Side-chain swaps in an antibody Fv against a TusA family sulfurtransferase

The target was a sulfurtransferase TusA family protein from Bacillota.

Target sequence: MSEFLDCVGYICPVPVVKAQIKYKKIGIGECVTVISDHSCTPQGLKDGFKKYNCEITVEEDDGIWEITIKKLG

Starting Fv, numbered sequentially along each chain: VH: QVQLQESGPGLVKPSETLSLTCTVSGGSKRFRRFQRGWIRQPPGKGLEWIGSIDYSGSTYYNPSLKSRVTISVDTSKNQFSLKMNSMTAADTAVYYCARLLVIGGDGDDPYSTVLVQYWGQGTLVTVSS VL: QSALTQPPSVSGAPGQRVAISCTGSSANIGAGSYVHWYQQLPRTAPKLLIYGNTRRRSGVPDRFSGSQSGTSASLVITGLQPEDEADYFCQSYDRSLKVVVFGTGTKVTVL

This is the structural model for those sequences.
């Protein structure tokens, strides 16, 4: 159902490109989750997915972000 | 800001069952790549992974301990526990509860990236007859 | 019990560089499993220092660096400080045995 992407060590825009590639392959109601340790990643994902009908949630702990993108349409 | 605290008896008789509880405070409850686990350290020696449990309830145990170990979660109390049967003197160690992180998934083995993000304070368990 | 091999001790004067090796096998480090490093100050629990072979945990000074090549990994401390005196453990995952493995530990002494 969900895909997890290891984006630790990657700077923008690499996590956004990787997430977009995975997102195209998932169905409605499914998720792509990005794991990143760069603070640019949450906003980069929000910007890179603004054209899509999706829901983005951001969780952060100890400099690690878990960003989940759920496809809604 | 995550804090983990072990609780349980410090003394266990040989052949009896160890029961420890870890209480977690702080941190995101919605962060799904975290796992809850246990690690031990015999006095003056190195670290040994005991096992962990993921958000879905799947367990991963050290094969050398698997027959004696059960890890479980009580999400209503933000706690998880370790039960270890048939304790012997060789099991004397400091026991740490831990929050583990699985960074990535290459699809083959989720533990290839696993790390220990937060450690509890540790509790000494002595097995003495 | 499988373990990653580390030297038992290393030492250096303040300001100097020390390196700690972590030797594994084709089933763990050599199979591409990440290496992580923990610092254990005296009478305390270990704390995560380096993760994903090379990444410093938030708040860890840049005088700590990690690397990995082949079946081995290394932790380097430059500009050694008295507060760096601790035990250091590497950690990886053995894909053959399906076990999280820790290194044997290295005591760093600051002279």
């Amino acid at each position: 159902m969900s895909e997890f992407l290891d984006c630790v060590g990657y700077i923008c825009p690499v996590p956004v490109v990787k997430a977009q590639i995975k997102y195209k392959k998932i169905g409605i109601g499914e998720c792509v989750t990005v794991i990143s340790d760069h603070s640019c990643t949450p906003q980069g994902l929000k910007d890179g997915f603004k054209k899509y009908n999706c829901e983005i949630t951001v969780e952060e702990d100890d400099g690690i972000w878990e960003i989940t993108i759920k496809k809604l349409g | 800001q995550v804090q983990l605290q072990e609780s349980g008896p410090g003394l266990v008789k040989p052949s009896e069952t160890l029961s420890l509880t870890c209480t977690v405070s702080g941190g995101s409850k919605r962060f799904r790549r975290f796992q809850r686990g246990w690690i031990r350290q015999p006095p003056g020696k190195g670290l040994e992974w005991i096992g962990s449990i993921d958000y879905s309830g799947s367990t991963y145990y050290n094969p050398s301990l698997k027959s004696r170990v059960t890890i479980s979660v009580d999400t209503s109390k933000n706690q998880f526990s370790l039960k270890m049967n048939s304790m012997t003197a060789a099991d004397t160690a400091v026991y740490y509860c831990a929050r583990l992180l699985v960074i990535g998934g290459d699809g083959d083995d989720p533990y290839s990236t696993v790390l220990v993000q937060y450690w509890g304070q540790g509790t000494l368990v002595t097995v003495s007859s | 019990q499988s373990a990653l091999t580390q030297p038992p001790s290393v030492s250096g004067a303040p300001g100097q560089r020390v390196a700690i090796s972590c030797t594994g096998s084709s089933a763990n480090i050599g199979a591409g499993s990440y290496v992580h490093w923990y610092q254990q100050l005296p009478r305390t629990a270990p704390k995560l220092l380096i993760y994903g072979n090379t990444r410093r945990r938030s708040g860890v000074p840049d005088r700590f660096s990690g690397s990995q090549s082949g079946t081995s990994a290394s932790l380097v401390i430059t500009g050694l400080q008295p507060e760096d005196e601790a035990d250091y453990f590497c950690q990886s995952y053995d894909r053959s045995l399906k076990v999280v493995v820790f290194g044997t530990g290295t005591k760093v002494t600051v002279l």

All structures and binding outcomes here were computed predictions, and none was measured.

The first candidate, with heavy F31L, was predicted to underperform the starting design. Heavy F31, in CDR-H1, had rested against target E59, I64, W65 and E66. Leucine reached only E59 and E66, and nearby heavy F34 lost contact with target D61. In this pose, the smaller side chain apparently covered too little surface. The starting sequence remained the working design.

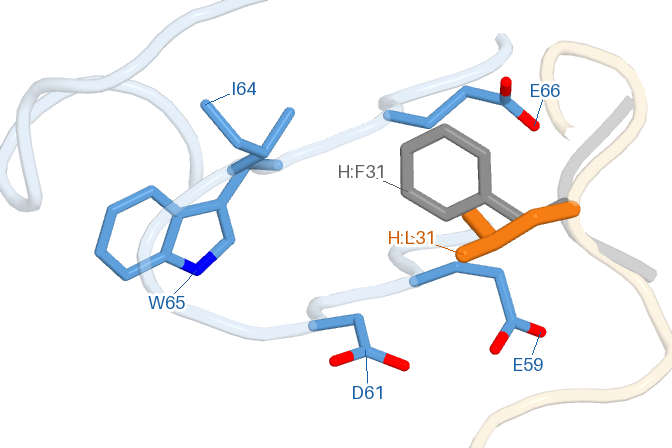
Heavy F31L is shown with the old side chain gray, the new one orange, and target E59, D61, I64, W65 and E66 blue. These views use one predicted model apiece and draw its polar contacts as dashes; the text counts only contacts that most of the models share.

The second candidate combined heavy R30Y, heavy F31N and light R57Y, and was modelled as a far weaker binder. The swaps removed salt bridges from heavy R30 to target E59 and from light R57, in CDR-L2, to target D62, along with the ring of heavy F31. No reliable pose emerged. Losing positive charge beside an acidic patch was a plausible cause, but no single swap could be blamed, and all were dropped.

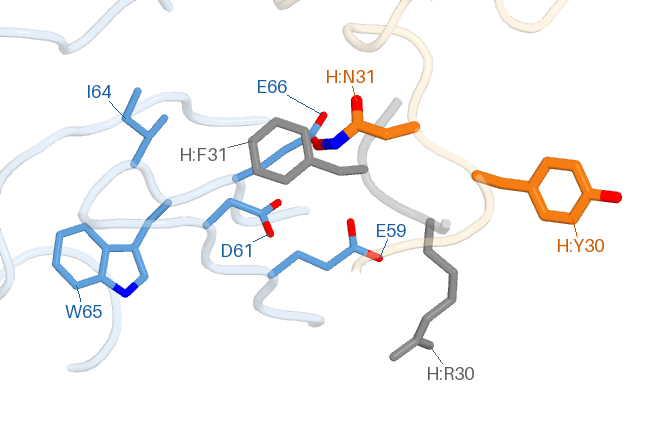
Heavy F31N and R30Y are shown with target E59, D61, I64, W65 and E66.

With heavy Q117H in CDR-H3, the Fv was expected to bind about equally well. Glutamine had only grazed target D61, D62 and I64, whereas histidine hydrogen-bonded to D62. Heavy D106 also gained a backbone hydrogen bond with target F4. The added bonds brought no evident advantage, and glutamine stayed.

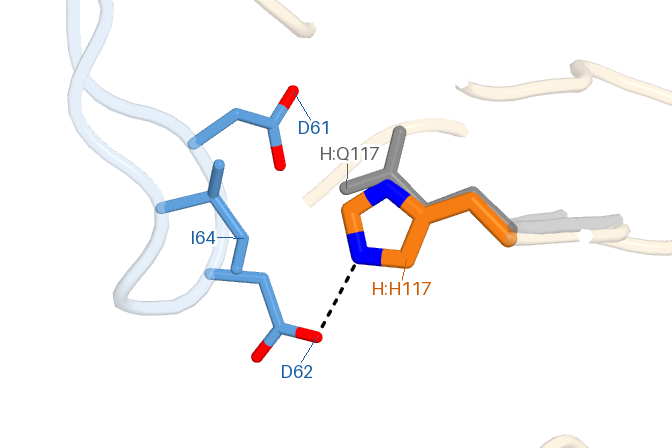
Heavy Q117H is shown with target D61, D62 and I64.

The candidate with heavy I103N and Q117R, both in CDR-H3, fell far below the working design in predicted binding. Heavy I103 had lain against target D6 and V8, while heavy Q117 made only glancing contacts. The new Fv could not be placed with confidence, leaving it unclear whether lost hydrophobic surface or the long, charged arginine mattered more. Neither swap was kept.

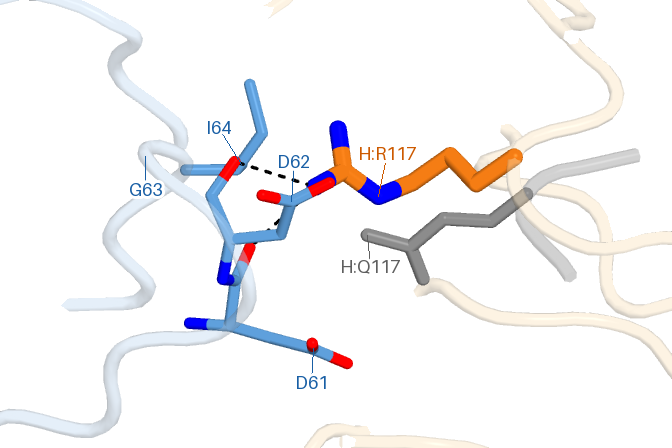
Heavy Q117R is shown with target D61, D62, G63 and I64.

Light Y34Q, in CDR-L1, was built next and gave a weaker binder in the model. Tyrosine had hydrogen-bonded to target D6, but glutamine found no lasting partner, perhaps for lack of reach. Although the heavy G104 backbone picked up a bond to D6, heavy F31 lost contact with target W65, and heavy F34 with target D61. The swap was discarded.

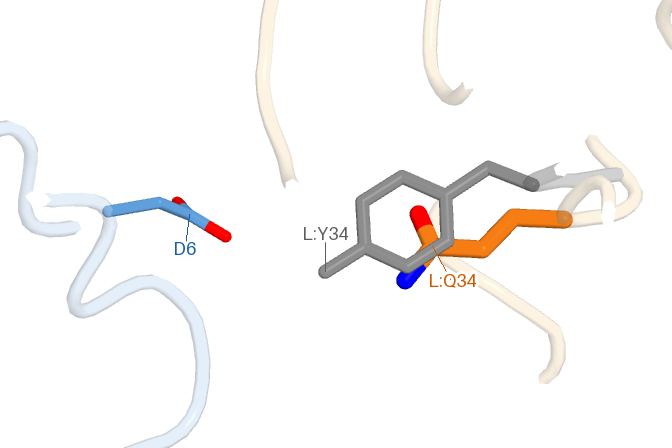
Light Y34Q is shown with target D6.

When heavy G105N was made in CDR-H3, predicted binding stayed about the same. Glycine had brushed target F4, and asparagine merely brushed target D6, suggesting a peripheral position. The same W65 and D61 contacts disappeared as in the previous candidate, so those losses alone probably did not explain that earlier decline. The working design was unchanged.

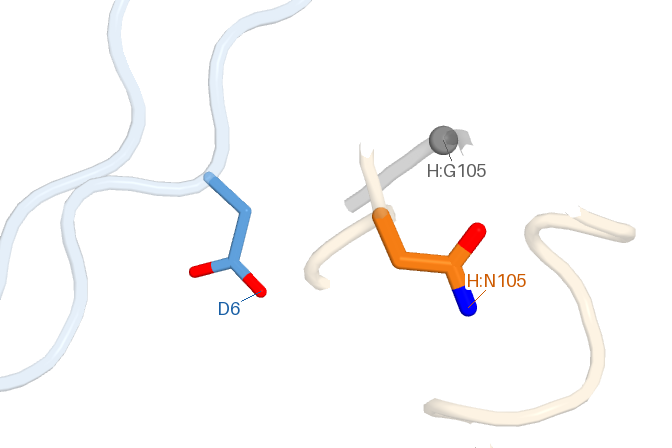
Heavy G105N is shown with target D6.

The candidate with heavy F31L, heavy R33A and light Y34R was predicted to outbind the working design. Light R34 formed a salt bridge with target D6 and a hydrogen bond to target Y10, offering both reach and complementary charge. Heavy A33 retained the contacts with target F4 and I35 but lost a backbone bond to E66. The pose shifted, and heavy L31 now met target E59, D61, I64 and E66. Heavy K29 replaced heavy R30 as the salt-bridge partner of E59, while heavy R32 settled against target F4 and E66.

A leucine that had been unfavorable alone thus fitted in a different setting, although the gain could not be assigned to any one swap. All three entered the working design.

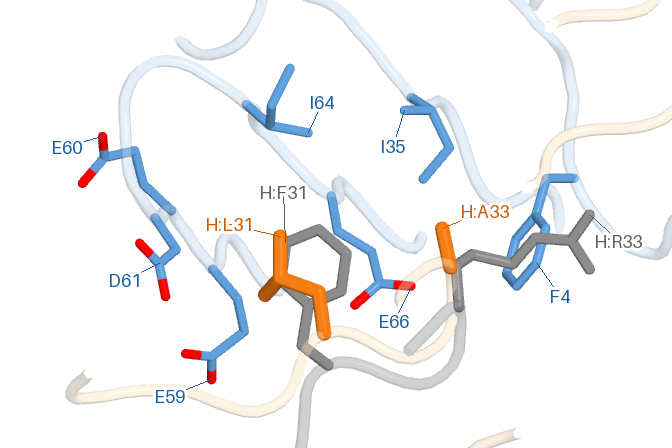
Heavy F31L and R33A are shown with target F4, I35, E59, E60, D61, I64 and E66.

A candidate built from this design with heavy R32P, F34Y and D109N was the weaker binder by prediction. Heavy R32 had hydrogen-bonded to target T33 and T68 and held E66 through a salt bridge and a backbone bond. Proline, lacking both charge and an amide hydrogen, preserved only the packing against target F4 and E66. Heavy Y34 added a hydrogen bond to target D61, and heavy N109, in CDR-H3, stayed marginal. The lost arginine network seemed the likeliest cause, though it was not tested alone. The set was rejected.

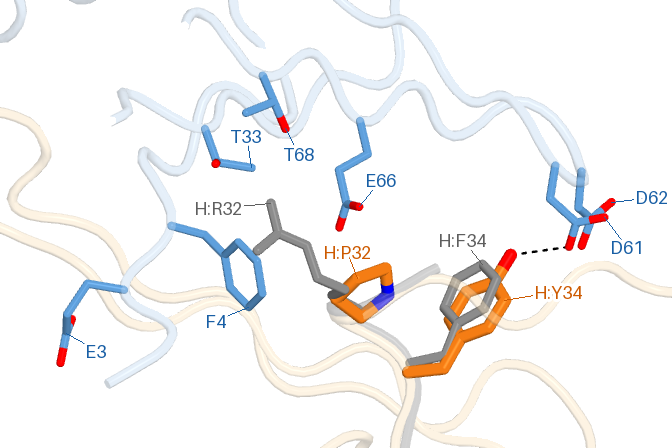
Heavy R32P and F34Y are shown with target residues including F4, T33, D61, E66 and T68.

With heavy F34L and T113I, the Fv was expected to bind about as well as before. Leucine loosened the contact with target D61, while isoleucine, in CDR-H3, traded hydrogen bonds to target D6 for packing against D6 and V8. The swaps might have offset each other or both been neutral. Neither was adopted here.

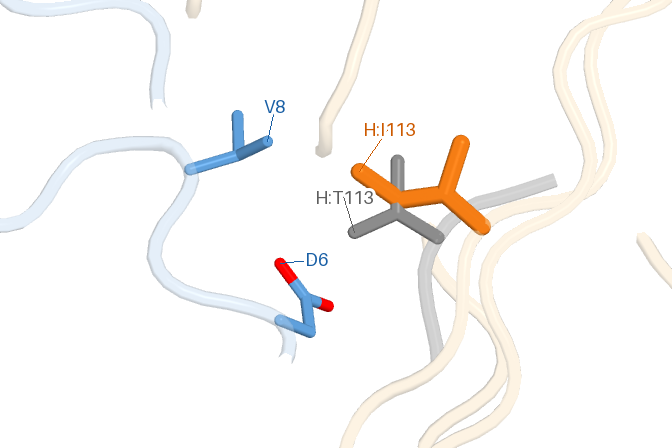
Heavy T113I is shown with target D6 and V8.

The candidate with heavy Q117H, now made in the shifted pose, matched the working design in computed binding. Histidine leaned on target D62 where glutamine had hydrogen-bonded to it, and heavy K29 lost its salt bridge to target E59. Histidine had helped in neither background and was left out.

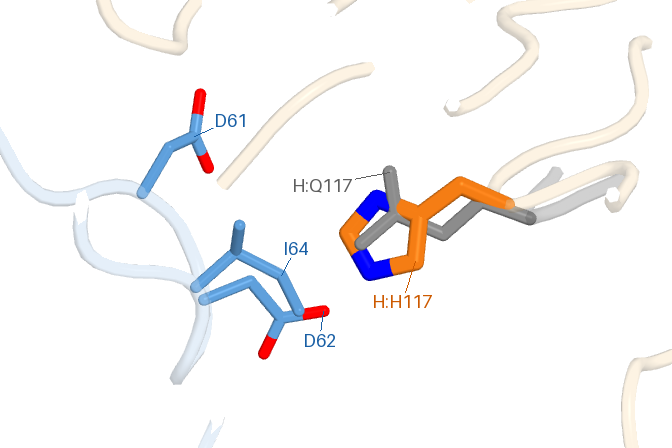
Heavy Q117H is shown beside target D61, D62 and I64.

Heavy L31K, built from the same working design, gave a far weaker predicted binder. Leucine had nestled among target E59, D61, I64 and E66, but lysine made no stable contact, and heavy K29, R32 and A33 each lost an interaction. Despite its acidic residues, this site seemed to favor a hydrophobic group against I64 and the carbon stems of the acids. Leucine stayed.

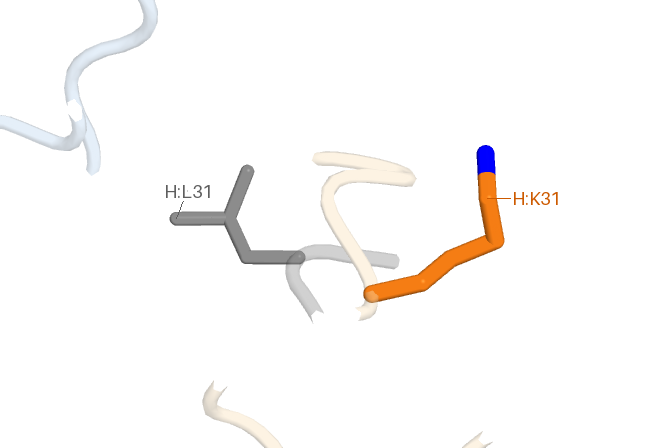
Heavy L31K is shown with the old binder laid onto the new pose and no target residue near enough to draw.

When heavy I103V was made, the Fv was predicted to bind better. Valine touched target F4, D6 and I35, just as isoleucine had, so the contacts did not explain the gain. A hydrophobic side chain one carbon smaller may simply have fitted more easily. The swap was carried forward.

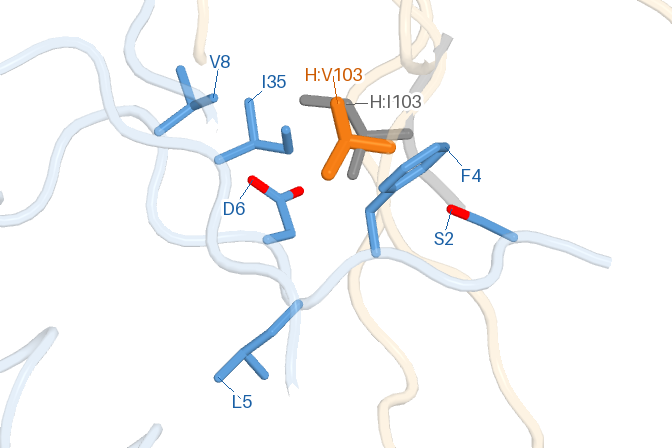
Heavy I103V is shown with target S2, F4, L5, D6, V8 and I35.

The candidate with heavy T113I and light K98R outbound the updated working design in the model. Isoleucine again exchanged hydrogen bonds for packing against target D6 and V8. This time heavy S112 supplied a hydrogen bond to D6, heavy G104 paired backbones with target F4, and heavy Y118 rested against target D62. Light position 98, in CDR-L3, had no persistent target contact with either side chain, but an indirect contribution could not be excluded. Both swaps were kept.

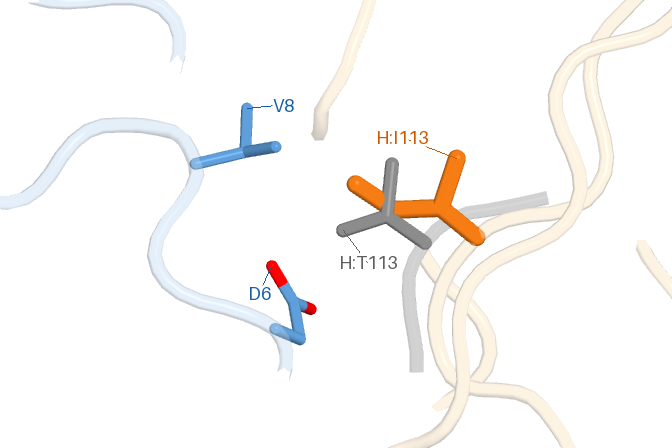
Heavy T113I is shown beside target D6 and V8.

Heavy R36D, in CDR-H1, was built on that design and was modelled as the stronger binder. Neither residue engaged the target steadily, so the effect was presumably indirect. Heavy Q117 and Y118 gained hydrogen bonds to target D61, and heavy K29 came to lie against target E59. Meanwhile, heavy R99 lost its salt bridge to D61, and heavy Y118 left target D62. The charge reversal may have rearranged neighboring side chains. It joined the working design.

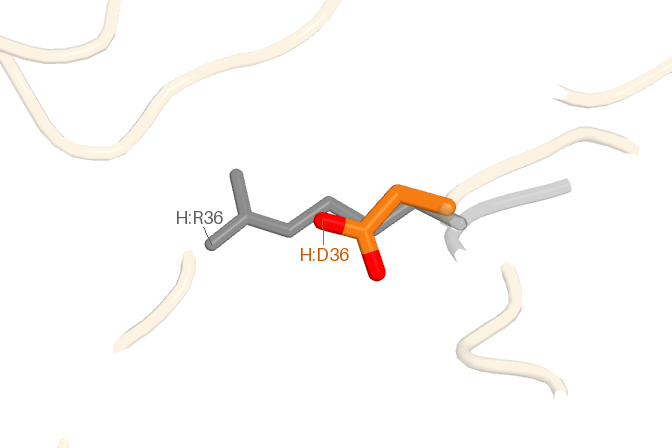
Heavy R36D is shown with no target residue near enough to draw.

With the framework swap light Y51L, the Fv was expected to bind far worse. Tyrosine had covered target V8 and D37 and hydrogen-bonded to D37, whereas leucine scarcely reached V8. A new bond from heavy Q117 to the target D61 backbone evidently did not make up for the ring and hydroxyl. Tyrosine was retained.

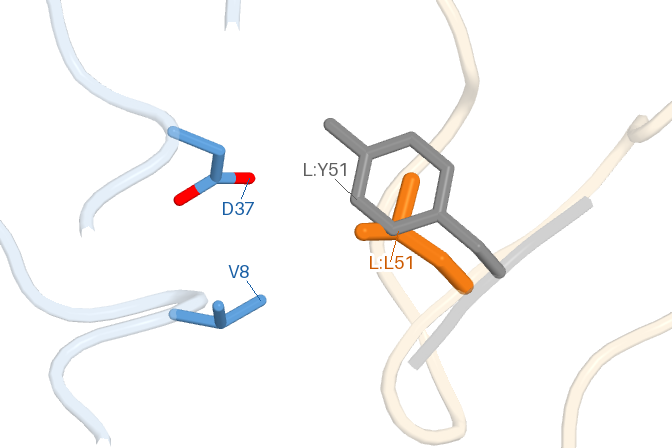
Light Y51L is shown with target V8 and D37.

The best design therefore carried heavy F31L, R33A, R36D, I103V and T113I with light Y34R and K98R. It had a confidently modelled interface and was predicted to bind far better than the start.

Final sequence: VH: QVQLQESGPGLVKPSETLSLTCTVSGGSKRLRAFQDGWIRQPPGKGLEWIGSIDYSGSTYYNPSLKSRVTISVDTSKNQFSLKMNSMTAADTAVYYCARLLVVGGDGDDPYSIVLVQYWGQGTLVTVSS VL: QSALTQPPSVSGAPGQRVAISCTGSSANIGAGSRVHWYQQLPRTAPKLLIYGNTRRRSGVPDRFSGSQSGTSASLVITGLQPEDEADYFCQSYDRSLRVVVFGTGTKVTVL

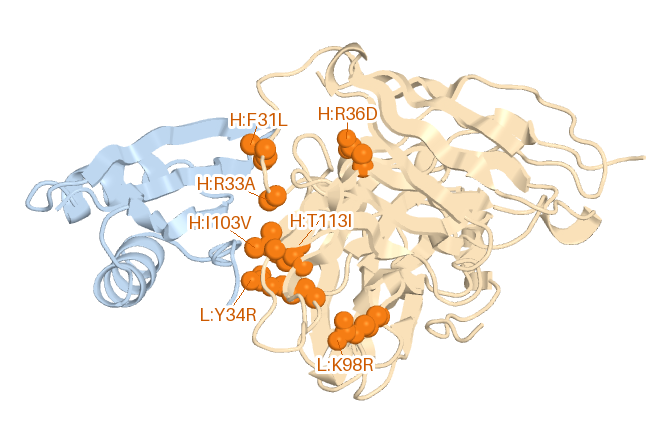
The final complex is shown with the target pale blue, the binder pale orange, and side chains that differ from the start as orange spheres.

Overall, the predictions favored hydrophobic packing surrounded by well-placed partners for the target's acids. Heavy 31 suited a nonpolar side chain against target I64, which heavy L101 also touched. Valine was preferred at heavy 103, beside target F4 and I35, and isoleucine was accommodated at heavy 113, beside target V8. Arginines at heavy 32 and light 34, 55 and 57 paired with target E66, D6, D37 and D62, respectively. Light 51 favored tyrosine against target V8 and D37, while heavy F34, Q117 and Y118 gathered around target D61.

The predictions argued against lysine at heavy 31, leucine at light 51 and glutamine at light 34, and less directly against proline at heavy 32 and asparagine at heavy 103. Positive charge was no general remedy for this acidic surface, and appeared useful where a side chain could reach a specific partner without giving up hydrophobic packing.